# Reshaping a nanobody against Pseudomonas elongation factor Tu

Elongation factor Tu delivers aminoacyl-tRNAs to the bacterial ribosome. The target here was a 123-residue sequence from the Pseudomonas protein, possibly a single domain.

Target: MMIIALLLDGTPRNGVERGQVLAKPGTINAYSRFEAQIYLIPHEEGGRLSPIHEGWKSQFFFRTLDVTGTCELSSRVQMVEPGQHATVTVTLIAPIAMQPELRFAIREAGRTVGAGVVTRPLS

Starting nanobody: QVQLQESGGGLVQAGGSLRLSCAASGNTFGDFYIGWYRQAPGKEREFVAAIIGYTSTNYADSVKGRFTISRDNAKNTVYLQMNSLKPEDTAVYYCASELRRYWGQGTQVTVSS

Modelled complex:
Amino acid sequence: MMIIALLLDGTPRNGVERGQVLAKPGTINAYSRFEAQIYLIPHEEGGRLSPIHEGWKSQFFFRTLDVTGTCELSSRVQMVEPGQHATVTVTLIAPIAMQPELRFAIREAGRTVGAGVVTRPLS
Amino acid sequence: QVQLQESGGGLVQAGGSLRLSCAASGNTFGDFYIGWYRQAPGKEREFVAAIIGYTSTNYADSVKGRFTISRDNAKNTVYLQMNSLKPEDTAVYYCASELRRYWGQGTQVTVSS
């Protein structure tokens, strides 16, 4: 079994370059922008009736706090239906201490409509 | 991969209680969203309750006030406490994790009148 946590290597992109050291052991930093995998809860399970689109604003519940954030969808994704998974980039209005694998709920008006996990903190 | 093991089913009289357990193993996706579903003979599988993270819970209307979902993160286990059981709660109960990609084998709950 190969355990790979190697650097991203490819065509350089604006604002996305990484060394071979991703984070110091035992440190956690605050970020307001991150990549995540999310799941939208089906309506019959308490979730939304309608899909989400680019720029969707919602409350992101980390540990004990709601923080407002905006979702960016992939350029190839027009919408995400309830019951679907998606990879999104989230920008929060305030920074939150996070690292990969941090779990969060997605809420609207106090109702949980989705769930997610941080895959990569960005800035 | 995540594996799920339900336990705690059985035969109980109406008005009684049971506690179901769903033990999850595998990667961390299995701990985040755990739902309980049930299927009675001749019916479609239906949602019962879900816990998301540590504090967010949702319940089907038919079980609100009678069932309580909770989790023990040290044991990677989710519980469904079922109180005031009714014959219409008779079903095979399944747990599911990671957005319903992983299902357990089911545990039978039979509520006699």

The site combined target strands carrying Tyr39, Arg103 and Thr112 with a loop carrying Ile41 and Glu45. All three of the nanobody's binding loops (CDRs) and part of its framework met this surface. Numbering runs sequentially along each chain, without an antibody scheme.

Every structure and binding outcome here was computed, not measured. A script made replacements in the nanobody, and each variant was compared with the template, the best design up to that point.

## p.Tyr33His

In CDR1, Tyr33 lay against target Ile41 and hydrogen-bonded to Glu45. With histidine there, predicted binding was about the same, and the template stayed. His33 only grazed target Tyr39 and Ala115, suggesting that the hydrogen bond was dispensable.

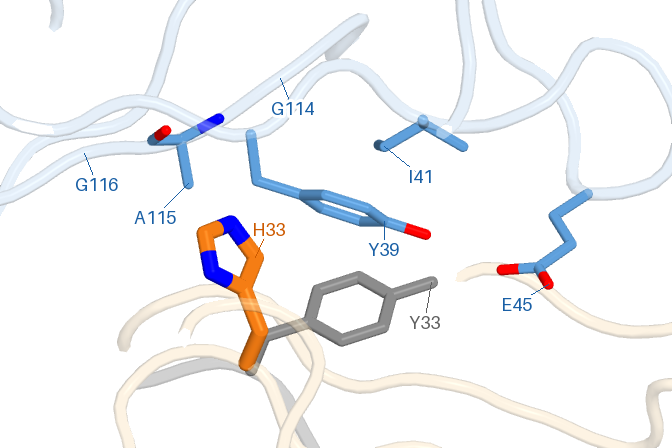
p.Tyr33His near Tyr39, Ile41 and Glu45, with the old side chain gray, the new one orange and target residues blue. The close-ups each come from a single predicted structure, whose polar contacts are dashed; the discussion ignores those that don't recur across predictions.

## p.Phe29Met, p.Ser56Phe and p.Asn58Asp

Phe29 rested on target Val117, while CDR2's Ser56 and Asn58 hydrogen-bonded to target Thr112 and the Glu45 backbone, respectively. Predicted binding was far weaker, and the variant was dropped. It could not be placed reliably; an acid near Glu45 or a bulky ring beside Thr112 may have interfered.

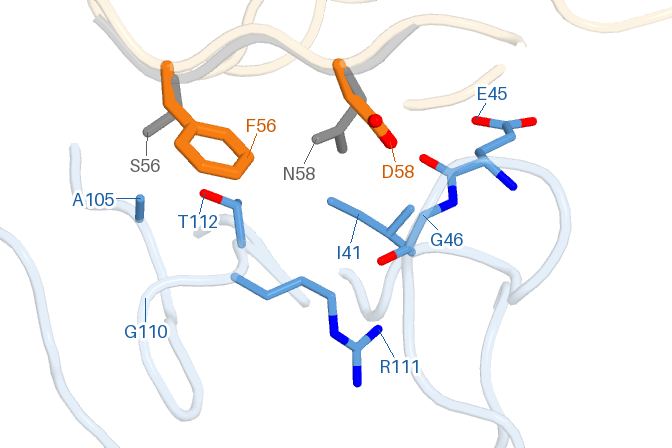
p.Ser56Phe and p.Asn58Asp overlaid on the earlier pose, near target Glu45 and Thr112.

## p.Phe32Glu, p.Ile52Tyr and p.Leu99Ser

Phe32 covered target Arg103, Phe104 and Gly116, Ile52 met Thr112, and CDR3's Leu99 met Tyr39. Replacing all three barely moved predicted binding, so none was kept. In a shifted pose, Glu32 formed a salt bridge with Arg103, Tyr52 hydrogen-bonded to the target backbone at Phe104 and Ala105, and Ser99 to target His85. These gains perhaps just offset lost hydrophobic packing.

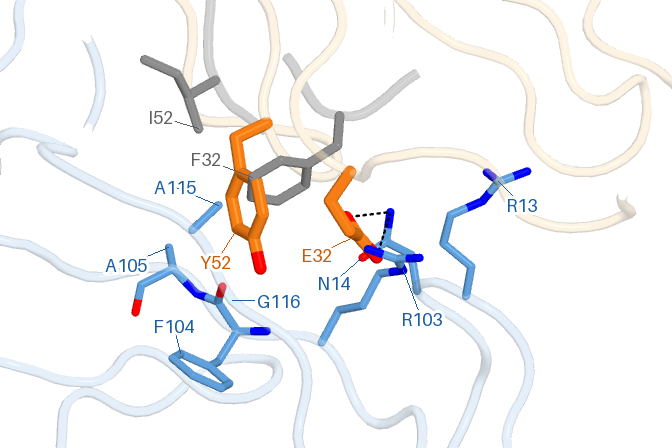
p.Ile52Tyr and p.Phe32Glu beside target Arg103, Phe104 and Ala105.

## p.Phe32Ile

Here only Phe32, the ring over target Arg103, Phe104 and Gly116, changed. Predicted binding held level, as did the template. Ile32 contacted target Arg103, Phe104 and Ala115, so an aromatic ring seemed unnecessary.

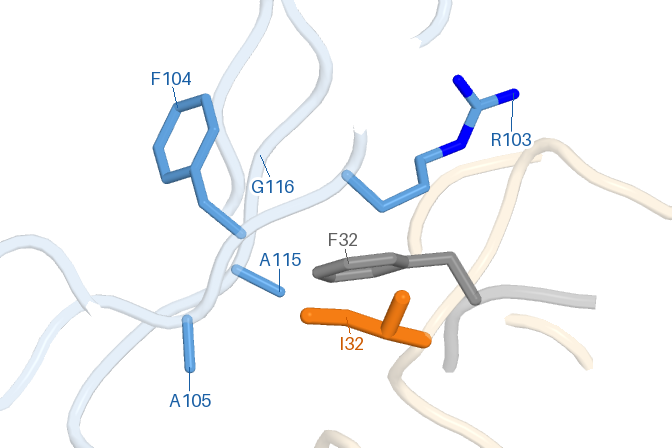
p.Phe32Ile against target Arg103, Phe104 and Ala115.

## p.Phe32Leu and p.Leu99Gly

This variant replaced the same ring together with Leu99, which leaned on target Tyr39. Predicted binding grew stronger, making it the new template. The pose shifted, leaving Leu32 on target Arg103 and Gly99 just brushing Tyr39 and His85. Thinner contacts did not explain the gain, though smaller residues may have let the nanobody settle differently.

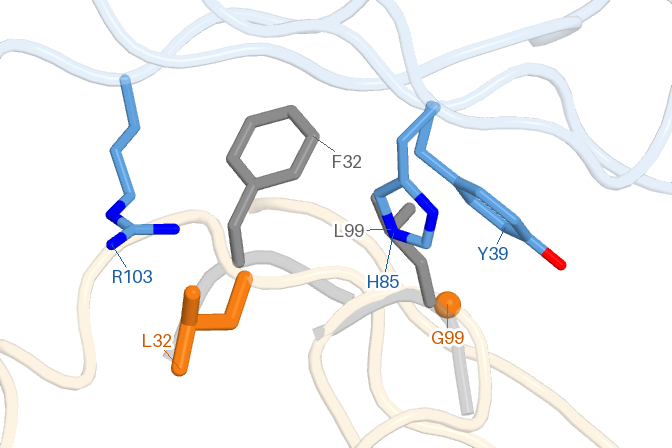
p.Phe32Leu and p.Leu99Gly near target Arg103, Tyr39 and His85, with the old binder overlaid on the new pose.

## p.Phe29Ser and p.Gly53Val

In this template, neither Phe29 nor CDR2's Gly53 touched the target consistently. The pair gave stronger predicted binding and was carried forward. Val53 packed against target Arg103, which Ser29 skimmed. As the pose moved, nanobody Leu32 reached target Ala115, and nanobody Tyr54 reached Phe61 and Arg63. The broader packing probably helped.

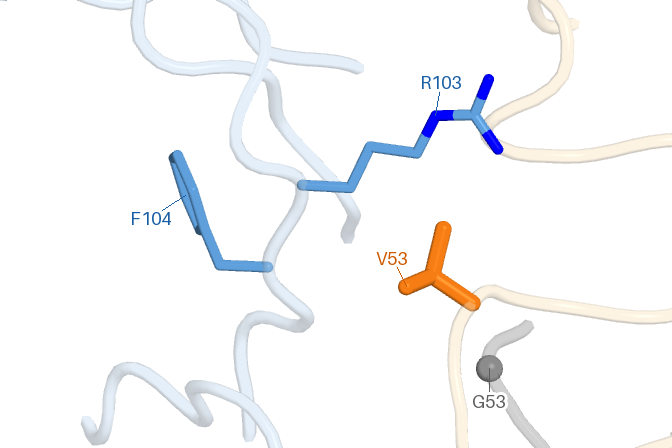
p.Gly53Val beside target Arg103 and Phe104.

## p.Ile52Thr, p.Asn58Glu and p.Gly99Pro

Ile52 spanned target Ile41 and Thr112, Asn58 bonded to the Glu45 backbone, and Gly99 lightly touched Tyr39 and His85. Far weaker predicted binding ruled the variant out. No dependable pose emerged. An acid at 58 was again a suspect, but so were reduced packing at 52 and a rigid proline in CDR3.

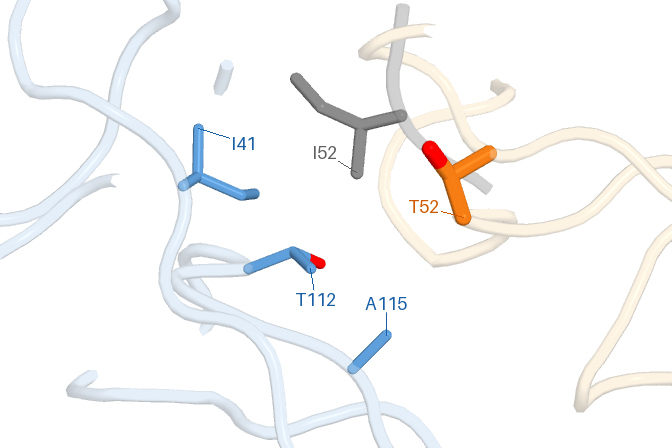
p.Ile52Thr near target Ile41, Thr112 and Ala115.

## p.Gly99Met and p.Arg100Leu

Gly99 sat at the fringe of target Tyr39 and His85, while Arg100 formed a salt bridge with Glu45. Predicted binding became much weaker, and both replacements were discarded. Met99 gained packing on target Gln37, Tyr39 and His85, but Leu100 made no lasting contact. Losing the charge pair was the likelier cause.

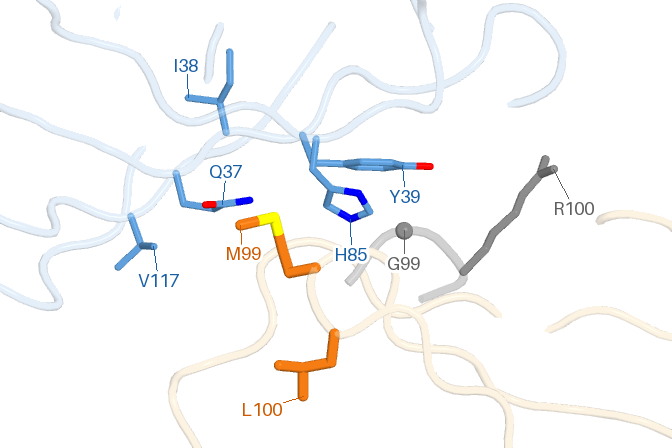
p.Gly99Met and p.Arg100Leu near target Gln37, Tyr39 and His85, with the old binder overlaid on the new pose.

## p.Asp31Leu, p.Thr55Asp and p.Ser56Asn

Asp31 formed a salt bridge with target Arg103, Thr55 had no regular partner, and Ser56 hydrogen-bonded to Thr112. Predicted binding came out stronger, and all three joined the template. Leu31 made only glancing contacts and Asp55 no steady ones, but Asn56 both bonded to and packed against Thr112. In the shifted pose, Ser29's backbone bonded to Arg103, and nanobody Glu98 traded a bond to target His85 for packing on Tyr39. Together, these changes apparently outweighed the lost salt bridge.

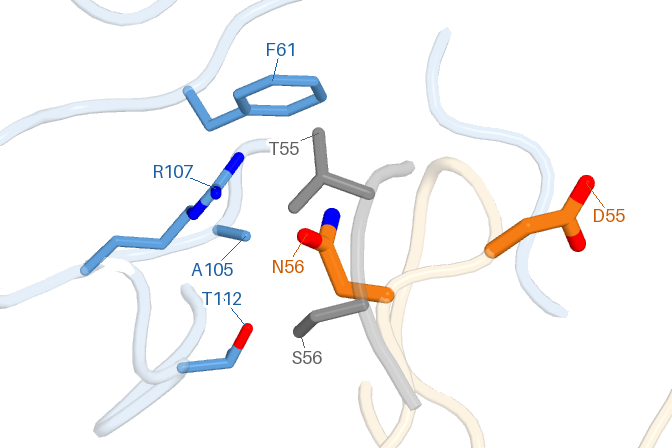
p.Ser56Asn and p.Thr55Asp near target Phe61 and Thr112, with the old binder overlaid on the new pose.

## p.Ile52Lys, p.Tyr54Ser and p.Glu98Leu

Ile52 contacted target Ile41 and Thr112, and Glu98 contacted Tyr39. Tyr54 nestled among target Gly10, Phe61, Phe62, Arg63 and Arg103, hydrogen-bonding to the Arg103 backbone. This combination was predicted to bind far more weakly and was set aside. Its pose was uncertain, but removing the well-surrounded tyrosine and putting a charge against Ile41 were both plausible costs.

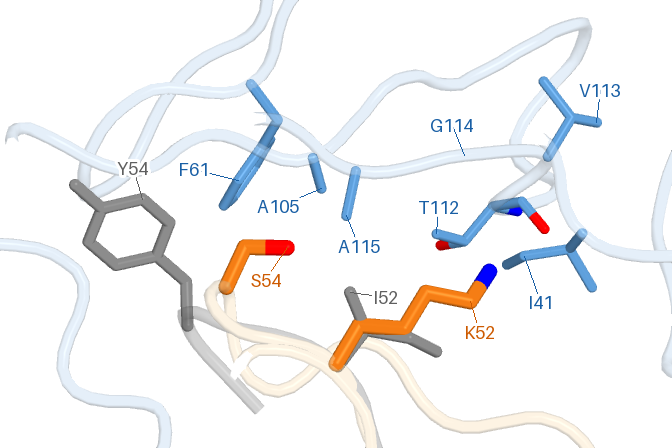
p.Tyr54Ser and p.Ile52Lys overlaid on the earlier pose, near target Phe61, Ile41 and Thr112.

## p.Gly30Asp and p.Leu31Phe

Both CDR1 residues brushed target Arg103, and Leu31 also grazed Leu7 and Leu8. Predicted binding hardly changed, leaving the template in place. The pose shifted, Asp30's backbone bonded to Arg103, and Phe31 found no steady partner. Neither side chain seemed to add much.

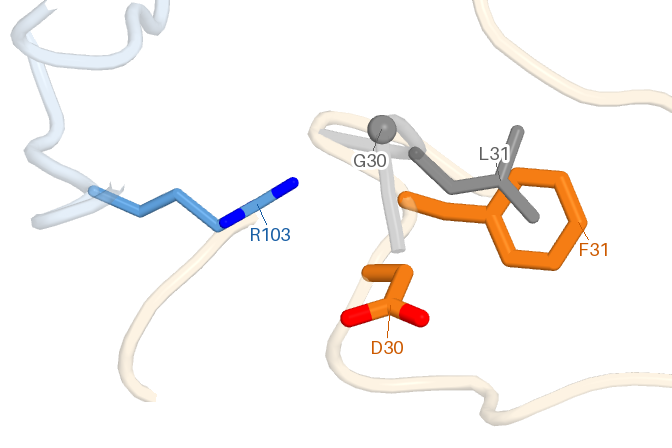
p.Gly30Asp and p.Leu31Phe near target Arg103, with the old binder overlaid on the new pose.

## p.Gly30Asp, p.Tyr54Arg and p.Asn56Ser

Gly30 skimmed target Arg103, Tyr54 lay between Phe61, Arg63 and Arg103, and Asn56 held Thr112. The result was weaker predicted binding, and nothing was retained. In an altered pose, Arg54 merely grazed Arg63, Ser56 lost the hydrogen bond, and Asp30 approached the like-charged target Glu101. Since an earlier variant had tolerated Asp30, the CDR2 losses looked more important.

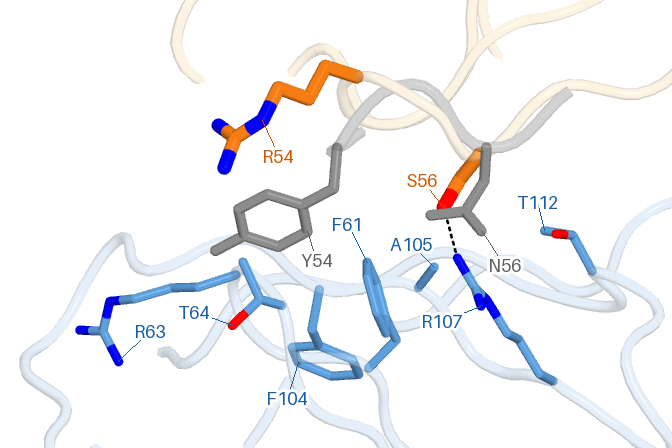
p.Tyr54Arg and p.Asn56Ser near target Phe61, Arg63 and Thr112.

## p.Gly30Ser

Gly30, at the edge of target Arg103, was next replaced alone. Predicted binding was essentially unchanged, and glycine stayed. Ser30 was equally peripheral, and new contacts from nanobody Tyr54 to target Leu8 and Asp9 brought no clear benefit.

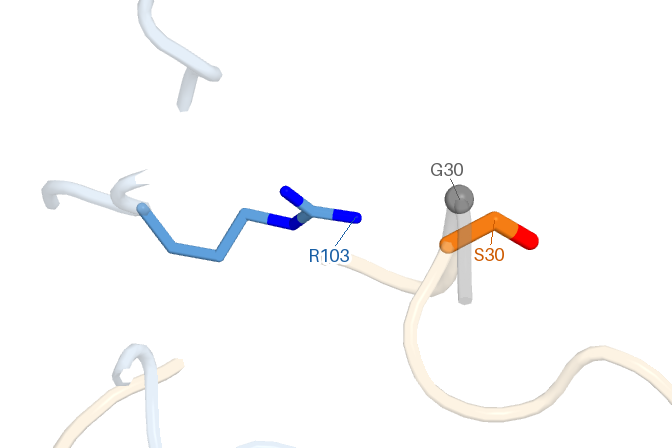
p.Gly30Ser beside target Arg103.

## p.Ile34Leu and p.Gly99Lys

Ile34 rested against target Leu8, and Gly99's backbone now hydrogen-bonded to Tyr39. The variant roughly matched the template in predicted binding and was not adopted. Leu34 lost its contact and Lys99 only brushed target His85, so neither original interaction appeared essential.

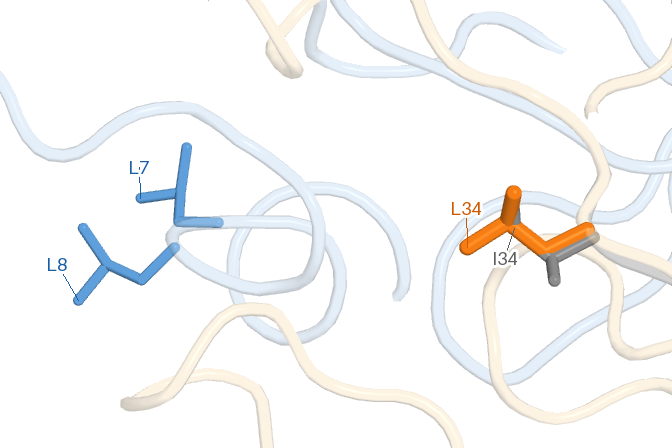
p.Ile34Leu near target Leu7 and Leu8.

## p.Ser29Asp, p.Tyr33Asp and p.Asn56Ser

Ser29 bonded to target Arg103 and Asn56 to Thr112, while Tyr33 covered Tyr39, Ile41 and Glu45, hydrogen-bonding to the last. Predicted binding turned sharply weaker, so the template stood. The pose moved and Ser56 kept the bond, but Asp33 lost steady contact and Asp29 grazed target Glu101. Lost packing and acids placed near target glutamates were likely contributors.

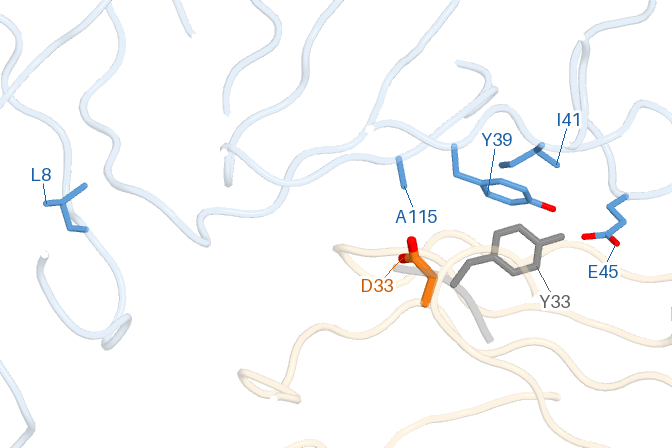
p.Tyr33Asp near target Tyr39, Ile41 and Glu45.

## p.Thr28Arg and p.Gly30Ser

Thr28 lightly touched target Ala5, Leu7 and Arg103, and Gly30 skimmed Arg103. With both replaced, predicted binding was weaker, and neither was kept. The pose shifted, and neither new residue held a contact. Ser30 alone had been neutral, which pointed to Arg28, perhaps too bulky or too positive near Arg103.

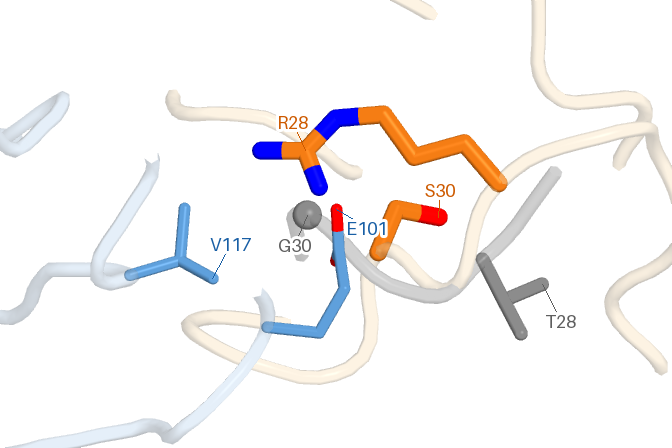
p.Thr28Arg and p.Gly30Ser near target Glu101 and Val117, with the old binder overlaid on the new pose.

## p.Tyr33Leu

Tyr33 still covered target Tyr39, Ile41 and Glu45, with its hydrogen bond to Glu45. Leucine made predicted binding stronger and entered the template. Leu33 kept the packing on Tyr39 and Ile41, while nanobody Thr28 settled against target Leu7. Alongside the histidine and aspartate variants, this suggested that a hydrophobic fit was worth more here than the hydrogen bond.

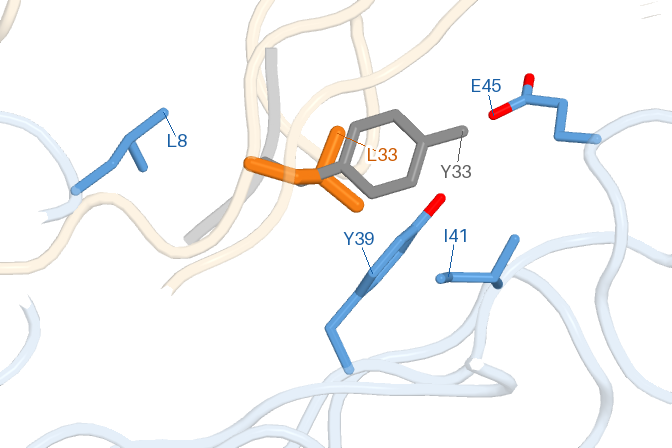
p.Tyr33Leu against target Tyr39 and Ile41.

## The resulting nanobody

That last template was the best overall, with a confidently modelled interface and far stronger predicted binding than the start. It carried p.Phe29Ser, p.Asp31Leu, p.Phe32Leu, p.Tyr33Leu, p.Gly53Val, p.Thr55Asp, p.Ser56Asn and p.Leu99Gly.

Final nanobody: QVQLQESGGGLVQAGGSLRLSCAASGNTSGLLLIGWYRQAPGKEREFVAAIIVYDNTNYADSVKGRFTISRDNAKNTVYLQMNSLKPEDTAVYYCASEGRRYWGQGTQVTVSS

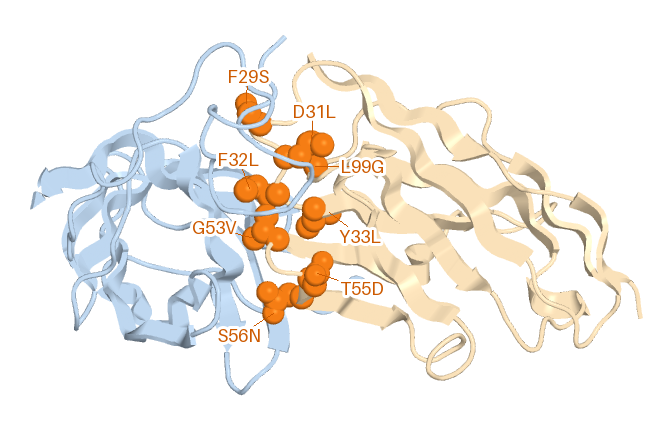
The final complex, with the target pale blue, the nanobody pale orange and side chains that differ from the start as orange spheres.

## What this target wants from a binder

The predictions favored compact hydrophobic side chains in the nanobody's CDR1 and CDR2: Leu33 on target Tyr39 and Ile41, Leu32 and Val53 around Arg103, and Ile52 between Ile41 and Thr112. They also favored keeping the large Tyr54 ring, which reached from the target's Leu8–Gly10 loop to Phe61 and Arg63. Only Leu33's benefit was shown by a lone replacement.

The preferred polar partners were nanobody Arg100 for the charge of target Glu45, neutral Asn58 for its backbone, and Asn56 for target Thr112. Nanobody Tyr37 and Phe47 also met Glu45 but were never varied. Target Arg103 seemed satisfied by packing and hydrogen bonds from the CDR1 backbone, without a salt bridge.

Nanobody positions 30, 31 and 99 tolerated several side chains. The predictions argued against acids at 33 or 58, arginine at 28, and giving up Tyr54 or Arg100, although each of these was tried only alongside other replacements.